A nanobody against a gammaproteobacterial transcriptional regulator

The target is a transcriptional regulator from Gammaproteobacteria, and the chain shown may be just one domain of the protein.

Target sequence: MSLPPLYALRAFEVAARVNSFSKAAEVLNITPGAVSRHVRTLEMWFDCELFKRQGPRVEISEAGRVLAGQLHEGFRSIEWACRAFRSEKPPVAAEGTQYAHHEMVA

The site is a helical surface that mixes charged and polar side chains with a few small or aliphatic ones. The binder is a nanobody of 125 residues that approaches it with its CDR loops.

Starting nanobody sequence: EVQLVESGGGLVEAGGSLRLSCVASGLTFDRYGMAWFRQVPGQEREFVSHILASGYYTYYADSVKGRFTISRDNAKNAMYLQMNELKPDDTAVYYCAALRPPVLGFRRPDKYAFWGQGTQVTVSS

Co-folded model of the target and the binder:
Amino acid sequence: MSLPPLYALRAFEVAARVNSFSKAAEVLNITPGAVSRHVRTLEMWFDCELFKRQGPRVEISEAGRVLAGQLHEGFRSIEWACRAFRSEKPPVAAEGTQYAHHEMVA
Amino acid sequence: EVQLVESGGGLVEAGGSLRLSCVASGLTFDRYGMAWFRQVPGQEREFVSHILASGYYTYYADSVKGRFTISRDNAKNAMYLQMNELKPDDTAVYYCAALRPPVLGFRRPDKYAFWGQGTQVTVSS
């Protein structure tokens, strides 16, 4: 199952939350131009406008708000999983420490 | 058992305000997206508003944008709809509903697993 680039999804979700490419760039430690390119990559992948560009201002579109909401919930789940794993990670044993055997069989 | 109980409906003059409440029990409330739908007899249920499980994003039907505000208080297992500048066209039975994300079609009634019994809102002209 293919996804658009994860960096682009993350950049878009941040830009939607803070409603600003320059503020999102600060959060992500990249340039506003890079944020804009990530958003454009997603717009091409989805073949729809996610932000409306009206002169010097950008405004999220309705499609963008729907996607941002779903991504926000998705990244919440990812964050929860990572934090839960970090909190429950077993102590390092002398040998046989095996978190690297995290190969998943569903 | 999951129960959703609406309250706060009533009769109000055009231009007035009402605040609807929905109290949930029997579910992990902060895991569910919540919505308000409304229905006029003989018509299909119409989407009014949705709020994410986290509360971070809210969505509105065009007919109510700027007049209605959805909110939730996860500590009280409650969702609210503040309805301002009410119009006769807002007259309907209002239902709260819950869905488990992720769901892209949250404007569609068939995506919602749990429903309340409804509360009547009547706006006189």

Residues are numbered sequentially along each chain, without an antibody numbering scheme. All structures and effects are computed rather than measured, each effect coming from a comparison of how predicted interfaces are rated. Every swap is made in the nanobody, and each variant is built on and compared with the working design, the best up to that point.

(1) The variant combines L to F at position 52 and Y to T at position 56, both in CDR2, with V to G at position 103 in CDR3. L52 lies against the target's G69 and E73, Y56 against its R17 and H72, and the backbone of V103 hydrogen-bonds to its Q70. Predicted affinity falls, and the starting design is retained. No reliable binding arrangement emerges, so the loss cannot be traced to a particular contact or swap.

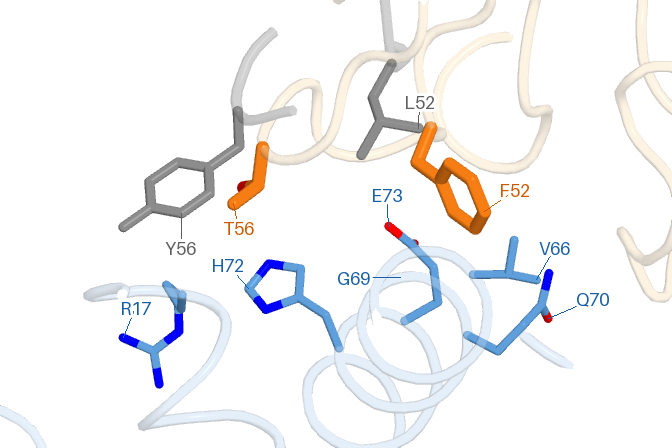
L to F at position 52 and Y to T at position 56 near target R17, G69, H72 and E73, with old side chains gray, new ones orange and target residues blue. The close-ups each come from a single predicted structure, whose polar contacts are dashed; the discussion ignores those that don't recur across predictions.

(2) The swaps are L to G at position 52, Y to Q at position 56 and L to F at position 104. The first two residues contact the target as above, while L104 in CDR3 rests on the target's Q70. The calculation favors the combination, which becomes the working design. G52 only grazes E73, Q56 keeps the contacts with R17 and H72, and F104 spreads over V66 and L67 as well as Q70. Elsewhere, the nanobody's A53 backbone hydrogen-bonds to target E73, its Y57 hydrogen-bonds to E13, and its P101 settles against E73. Broader hydrophobic coverage and a closer fit of CDR2 may both contribute, but no swap is isolated.

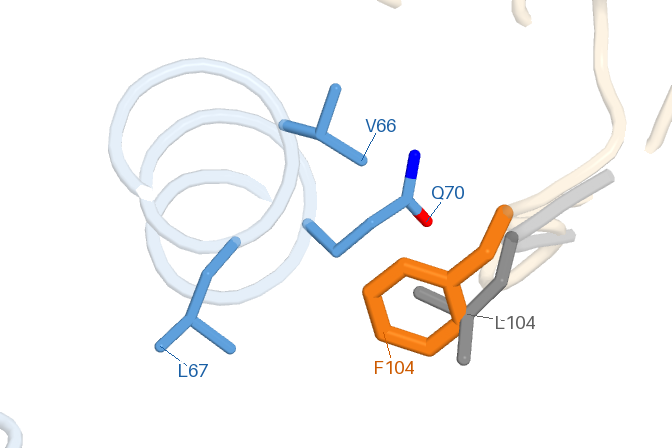
L to F at position 104, with target V66, L67 and Q70.

(3) The single swap is S to D at position 54 in CDR2, where the serine hydrogen-bonds to the target's H72 and E73 and leans on R76. Predicted affinity rises, and the aspartate is carried forward. D54 still hydrogen-bonds to H72 and now forms a salt bridge with R76. It also sits near the like charge of E73, a cost that the new ion pair apparently outweighs.

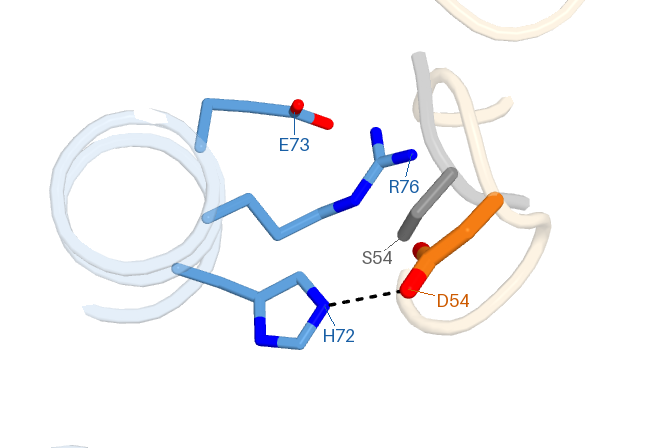
S to D at position 54, with target H72, E73 and R76.

(4) This variant has D to G at position 54, Y to K at position 57 and P to A at position 101. D54 engages the target's H72 and R76, Y57 covers its A68, G69 and H72 while bonding to E13, and P101 touches its E73. The calculation strongly disfavors the set. The complex cannot be placed with confidence. A carboxylate, an aromatic ring and a backbone restraint disappear together, and any of them could matter.

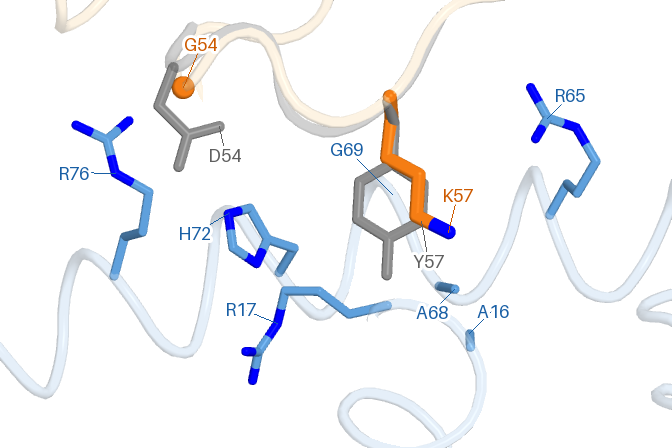
Y to K at position 57 and D to G at position 54, laid onto the earlier design's pose near target A68, G69, H72 and R76.

(5) Here the swaps are D to E at position 54, T to A at position 58 and F to L at position 104. D54 pairs with the target's R76, the T58 backbone hydrogen-bonds to its R65, and F104 covers its V66, L67 and Q70. Predicted affinity falls sharply, and the model settles on no dependable complex. Glutamate keeps the charge but may hold it too far out, although the other swaps could equally be responsible.

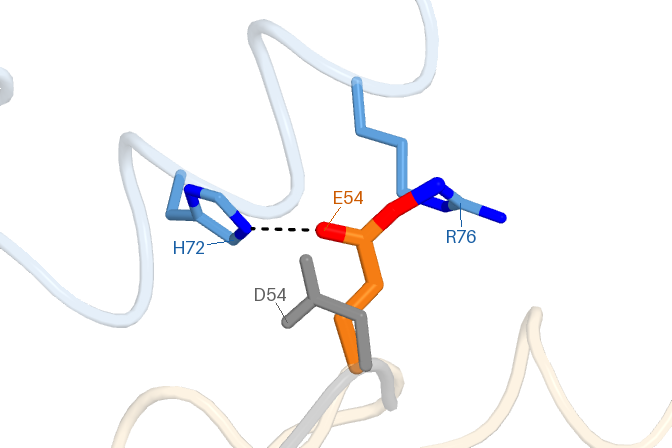
D to E at position 54, with target H72 and R76.

(6) The swap is P to N at position 101, a CDR3 residue whose ring lies against the target's E73. The variant is heavily disfavored by the calculation and has no trustworthy docked structure. One modest contact hardly explains so large an effect. Proline restricts the backbone, so it may also shape the loop that presents the nanobody's F104 and F106.

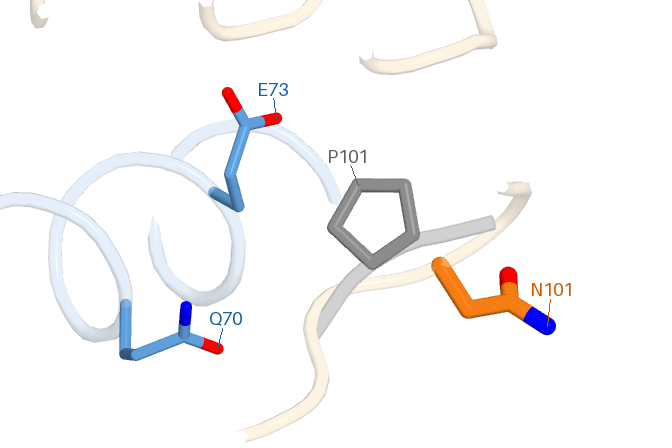
P to N at position 101, with target Q70 and E73.

(7) The variant carries only Y to N at position 57. This CDR2 tyrosine lies over the target's A68, G69 and H72 and hydrogen-bonds to its E13. A steep fall in predicted affinity follows, with the nanobody's placement left uncertain. Small residues such as alanine and glycine leave a flat patch on a helix that suits an aromatic ring. Asparagine is probably too short to cover that patch and reach E13.

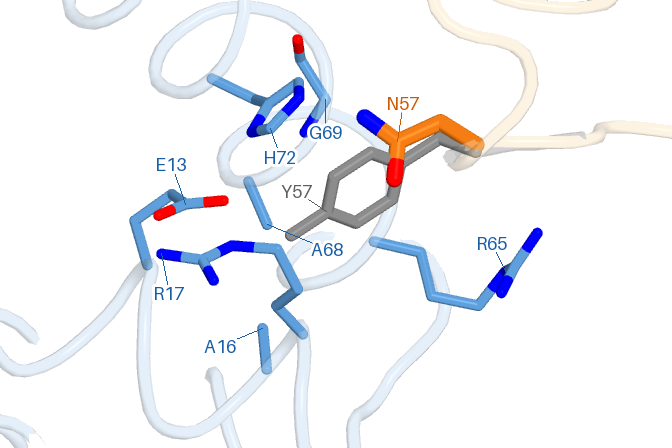
Y to N at position 57, laid onto the earlier design's pose near target E13, A68, G69 and H72.

(8) Next comes F to R at position 106 in CDR3, where the phenylalanine rests on the target's V66. Predicted affinity falls by a wide margin, and no convincing complex is found. A valine offers nothing to compensate a positive charge, so the likely cause is the loss of a hydrophobic partner for it.

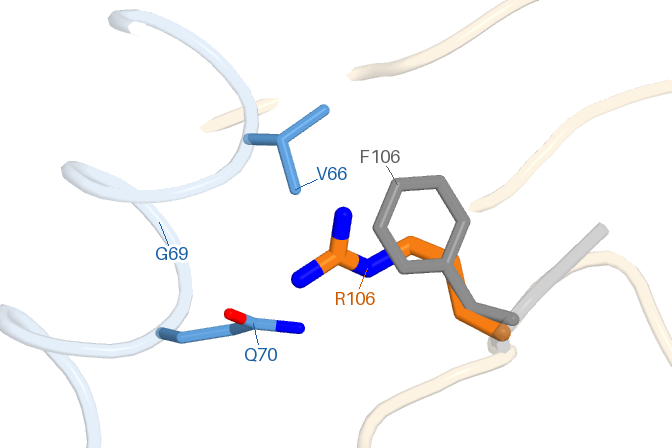
F to R at position 106, with target V66, G69 and Q70.

(9) Two CDR1 swaps, D to Q at position 30 and R to K at position 31, accompany A to Y at position 53 in CDR2. The backbones of D30 and A53 hydrogen-bond to the target's R76 and E73, respectively, while R31 just brushes its W80. The calculation weighs heavily against this variant and gives it no secure orientation. Tyrosine may crowd the helix at position 53, but its effect cannot be separated from the CDR1 changes.

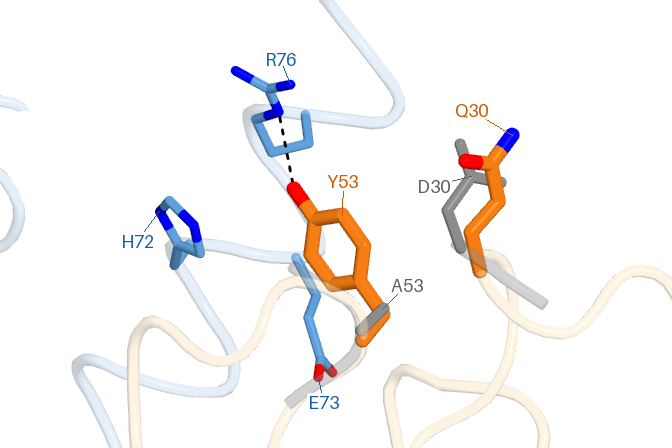
A to Y at position 53 and D to Q at position 30, with target H72, E73 and R76.

(10) The swaps are D to E at position 30, Y to N at position 59 and F to V at position 106. D30 bonds through its backbone to the target's R76. Y59 in CDR2 hydrogen-bonds to the backbone of target R65 and lies on R65 and V66, and F106 also touches V66. Predicted affinity falls a long way, leaving the binding geometry unresolved. Removing both rings from around V66 is a plausible cause, though neither swap is tested alone.

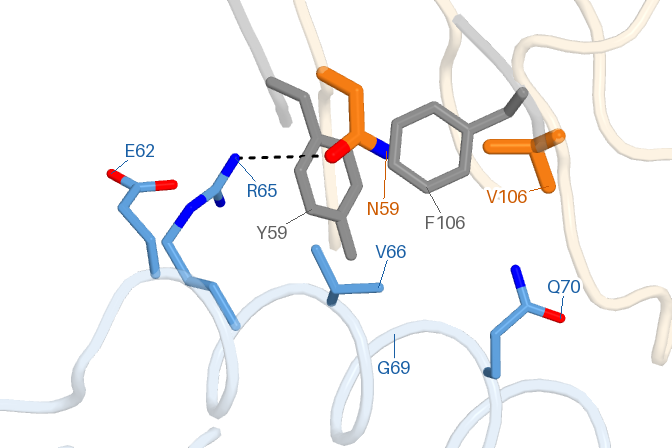
Y to N at position 59 and F to V at position 106, with target R65 and V66.

(11) This variant joins A to V at position 53, T to S at position 58 and F to I at position 104. A53 and T58 make backbone hydrogen bonds to the target's E73 and R65, and F104 spans its V66, L67 and Q70. The calculation disfavors the result. Both backbone bonds survive, V53 presses on E73 and R76, and the nanobody's D54 is no longer close to E73. I104 keeps V66 and Q70 but misses L67. The cost may lie in that reduced coverage, in a nonpolar group placed against charged residues, or in both.

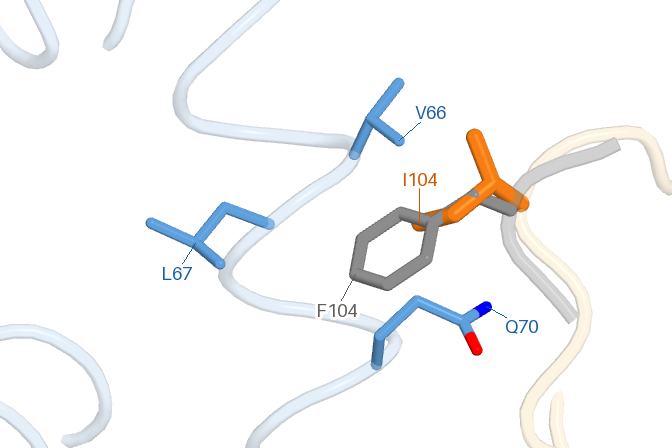
F to I at position 104, with target V66, L67 and Q70.

(12) The lone swap is D to N at position 54, whose aspartate bonds to the target's H72 and pairs with R76 while lying near E73. Predicted affinity falls markedly, and no credible complex remains. Asparagine has nearly the same shape but no charge, which points to the importance of the salt bridge. Charge may not be the whole explanation, since neutral serine supports a modelled complex here in variant 2.

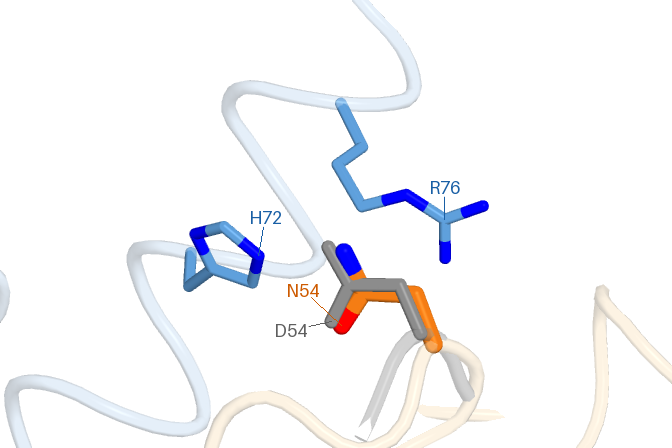
D to N at position 54, with target H72 and R76.

(13) The swap is P to T at position 101, again replacing the ring that touches the target's E73. The variant is disfavored by the calculation. T101 keeps that contact and adds a hydrogen bond to E73, but the nanobody's F106 loses its hold on target V66. As with asparagine, the result suggests that proline organizes CDR3, and that a local hydrogen bond does not repay a disturbance farther along the loop.

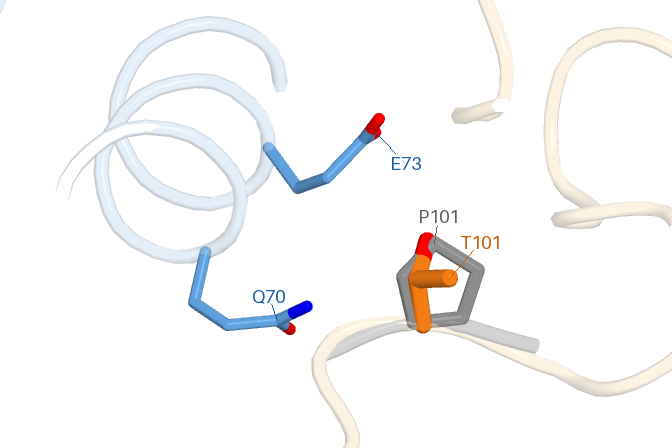
P to T at position 101, with target Q70 and E73.

(14) The variant brings together R to N at position 31, A to G at position 53 and Y to W at position 59. R31 skims the target's W80, the A53 backbone bonds to its E73, and Y59 engages its R65 and V66. Predicted affinity is essentially unchanged, and the working design stays as it is. N31 makes no persistent contact, G53 retains the backbone bond, and W59 rests on G69 in place of R65 and V66. The nanobody's D30 gains a salt bridge with target R76, so gains and losses may be cancelling.

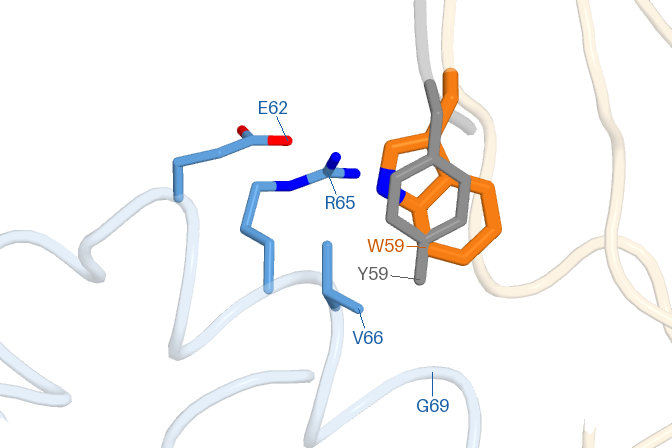
Y to W at position 59, with target R65, V66 and G69.

(15) The single swap is A to W at position 53, where alanine holds the target's E73 through its backbone. Predicted affinity falls. W53 preserves that bond and lies against E73, R76 and W80, while the nanobody's D54 is no longer near the like charge of E73. These apparent gains do not explain the outcome. Possibly a large, mostly nonpolar ring shields the charged side chains from water without satisfying them.

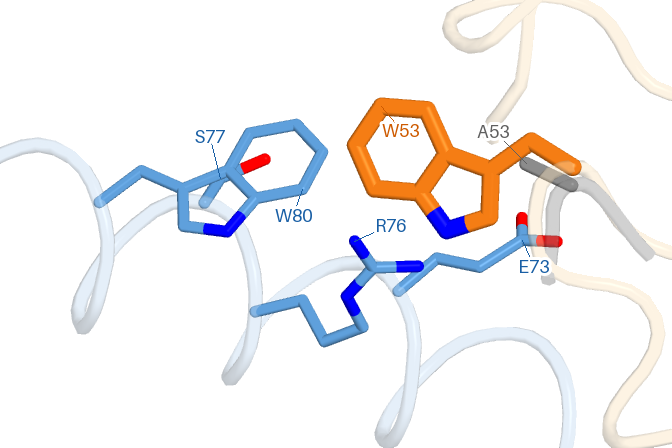
A to W at position 53, with target E73, R76, S77 and W80.

(16) The swaps are Y to R at position 57, Y to W at position 59 and F to P at position 106. Y57 contacts the target's E13, A68, G69 and H72, Y59 its R65 and V66, and F106 its V66. The calculation strongly disfavors the trio and yields no well-defined complex. W59 is accommodated in variant 14, whereas single swaps at positions 57 and 106 are very costly, making those two the likelier sources.

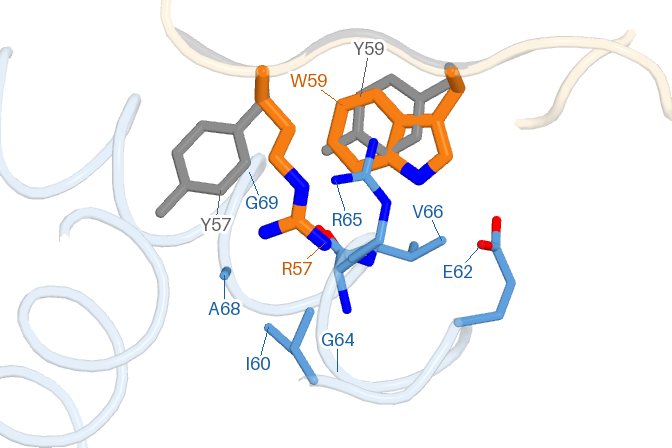
Y to R at position 57 and Y to W at position 59, laid onto the earlier design's pose near target R65, V66, A68 and G69.

(17) This variant has Q to R at position 56 in CDR2, where glutamine lies against the target's R17 and H72. Predicted affinity falls. R56 still touches H72, but it no longer rests on R17 and brings its own positive charge close to that arginine. Repulsion is the probable reason, since neutral tyrosine and glutamine can both lie against R17.

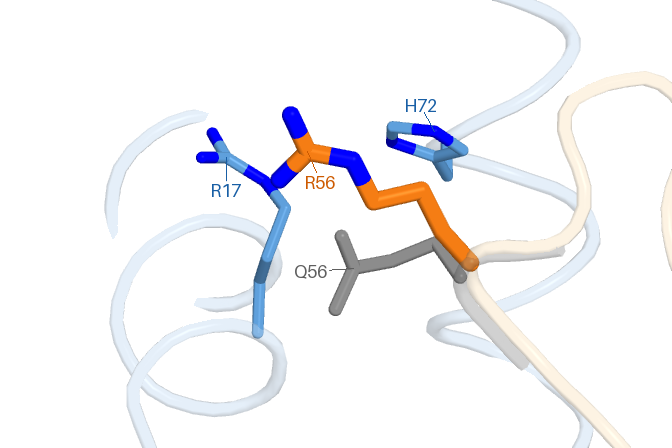
Q to R at position 56, with target R17 and H72.

(18) The swap is A to S at position 53, whose backbone hydrogen-bonds to the target's E73. Predicted affinity rises substantially, and the variant becomes the working design. S53 keeps the backbone bond and adds side-chain hydrogen bonds to E73 and R76. A small hydroxyl can both donate to a carboxylate and accept from an arginine, which probably explains its advantage. The nanobody's D54 also ceases to lie close to E73, but the same happens in the disfavored variants 11 and 15, so that relief is unlikely to suffice.

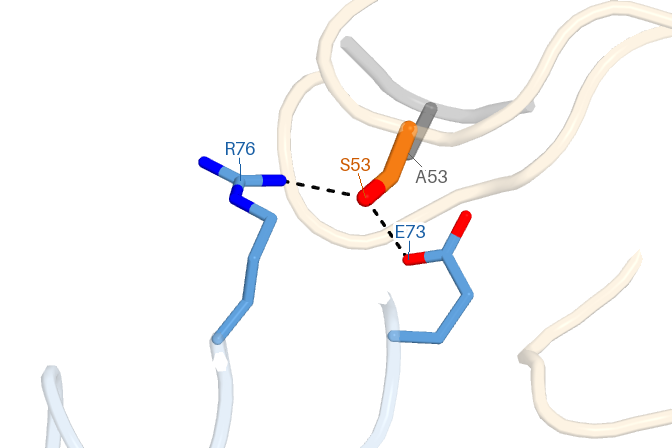
A to S at position 53, with target E73 and R76.

Variant 18 is the best design overall. It carries G52, Q56 and F104 from variant 2, D54 from variant 3 and S53 from variant 18. Its predicted affinity is far above that of the starting design, although the modelled interface is only moderately confident.

Final nanobody sequence: EVQLVESGGGLVEAGGSLRLSCVASGLTFDRYGMAWFRQVPGQEREFVSHIGSDGQYTYYADSVKGRFTISRDNAKNAMYLQMNELKPDDTAVYYCAALRPPVFGFRRPDKYAFWGQGTQVTVSS

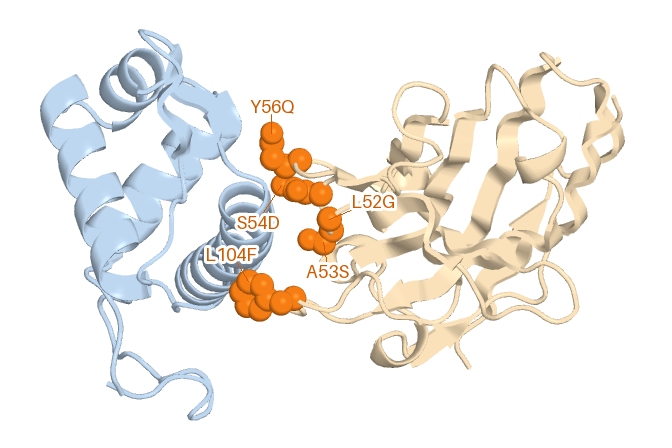
The whole final complex, with the target pale blue, the nanobody pale orange and side chains that differ from the start shown as orange spheres.

The predictions favor a binder that meets the target's H72, E73 and R76 with short polar side chains: serine at position 53 to link E73 and R76, and aspartate at position 54 to bond to H72 and pair with R76. Beside them, position 56 suits a neutral residue against the target's R17. Glycine at position 52 belongs to the favored design, but its own contribution is unknown.

Along the rest of the site, the predictions favor aromatic cover. The nanobody's Y57 lies over target A68 and G69 and reaches E13, its Y59 rests on R65 and V66, and its F104 and F106 cover the patch around V66. Support is most direct for Y57 and F106, since positions 59 and 104 change only in combinations. Proline is preferred at position 101, probably for the shape it gives CDR3. Backbone hydrogen bonds from positions 30, 58 and 103 and a salt bridge from the nanobody's R107 to target E62 complete the modelled interface, though none is tested alone.

The calculation argues against bulk at position 53, an amide in place of the carboxylate at 54, positive charge at 56 or 106, and loss of the ring at 57 or 101. An added contact is not enough to raise predicted affinity when its chemistry is mismatched or it costs a contact elsewhere in the loop.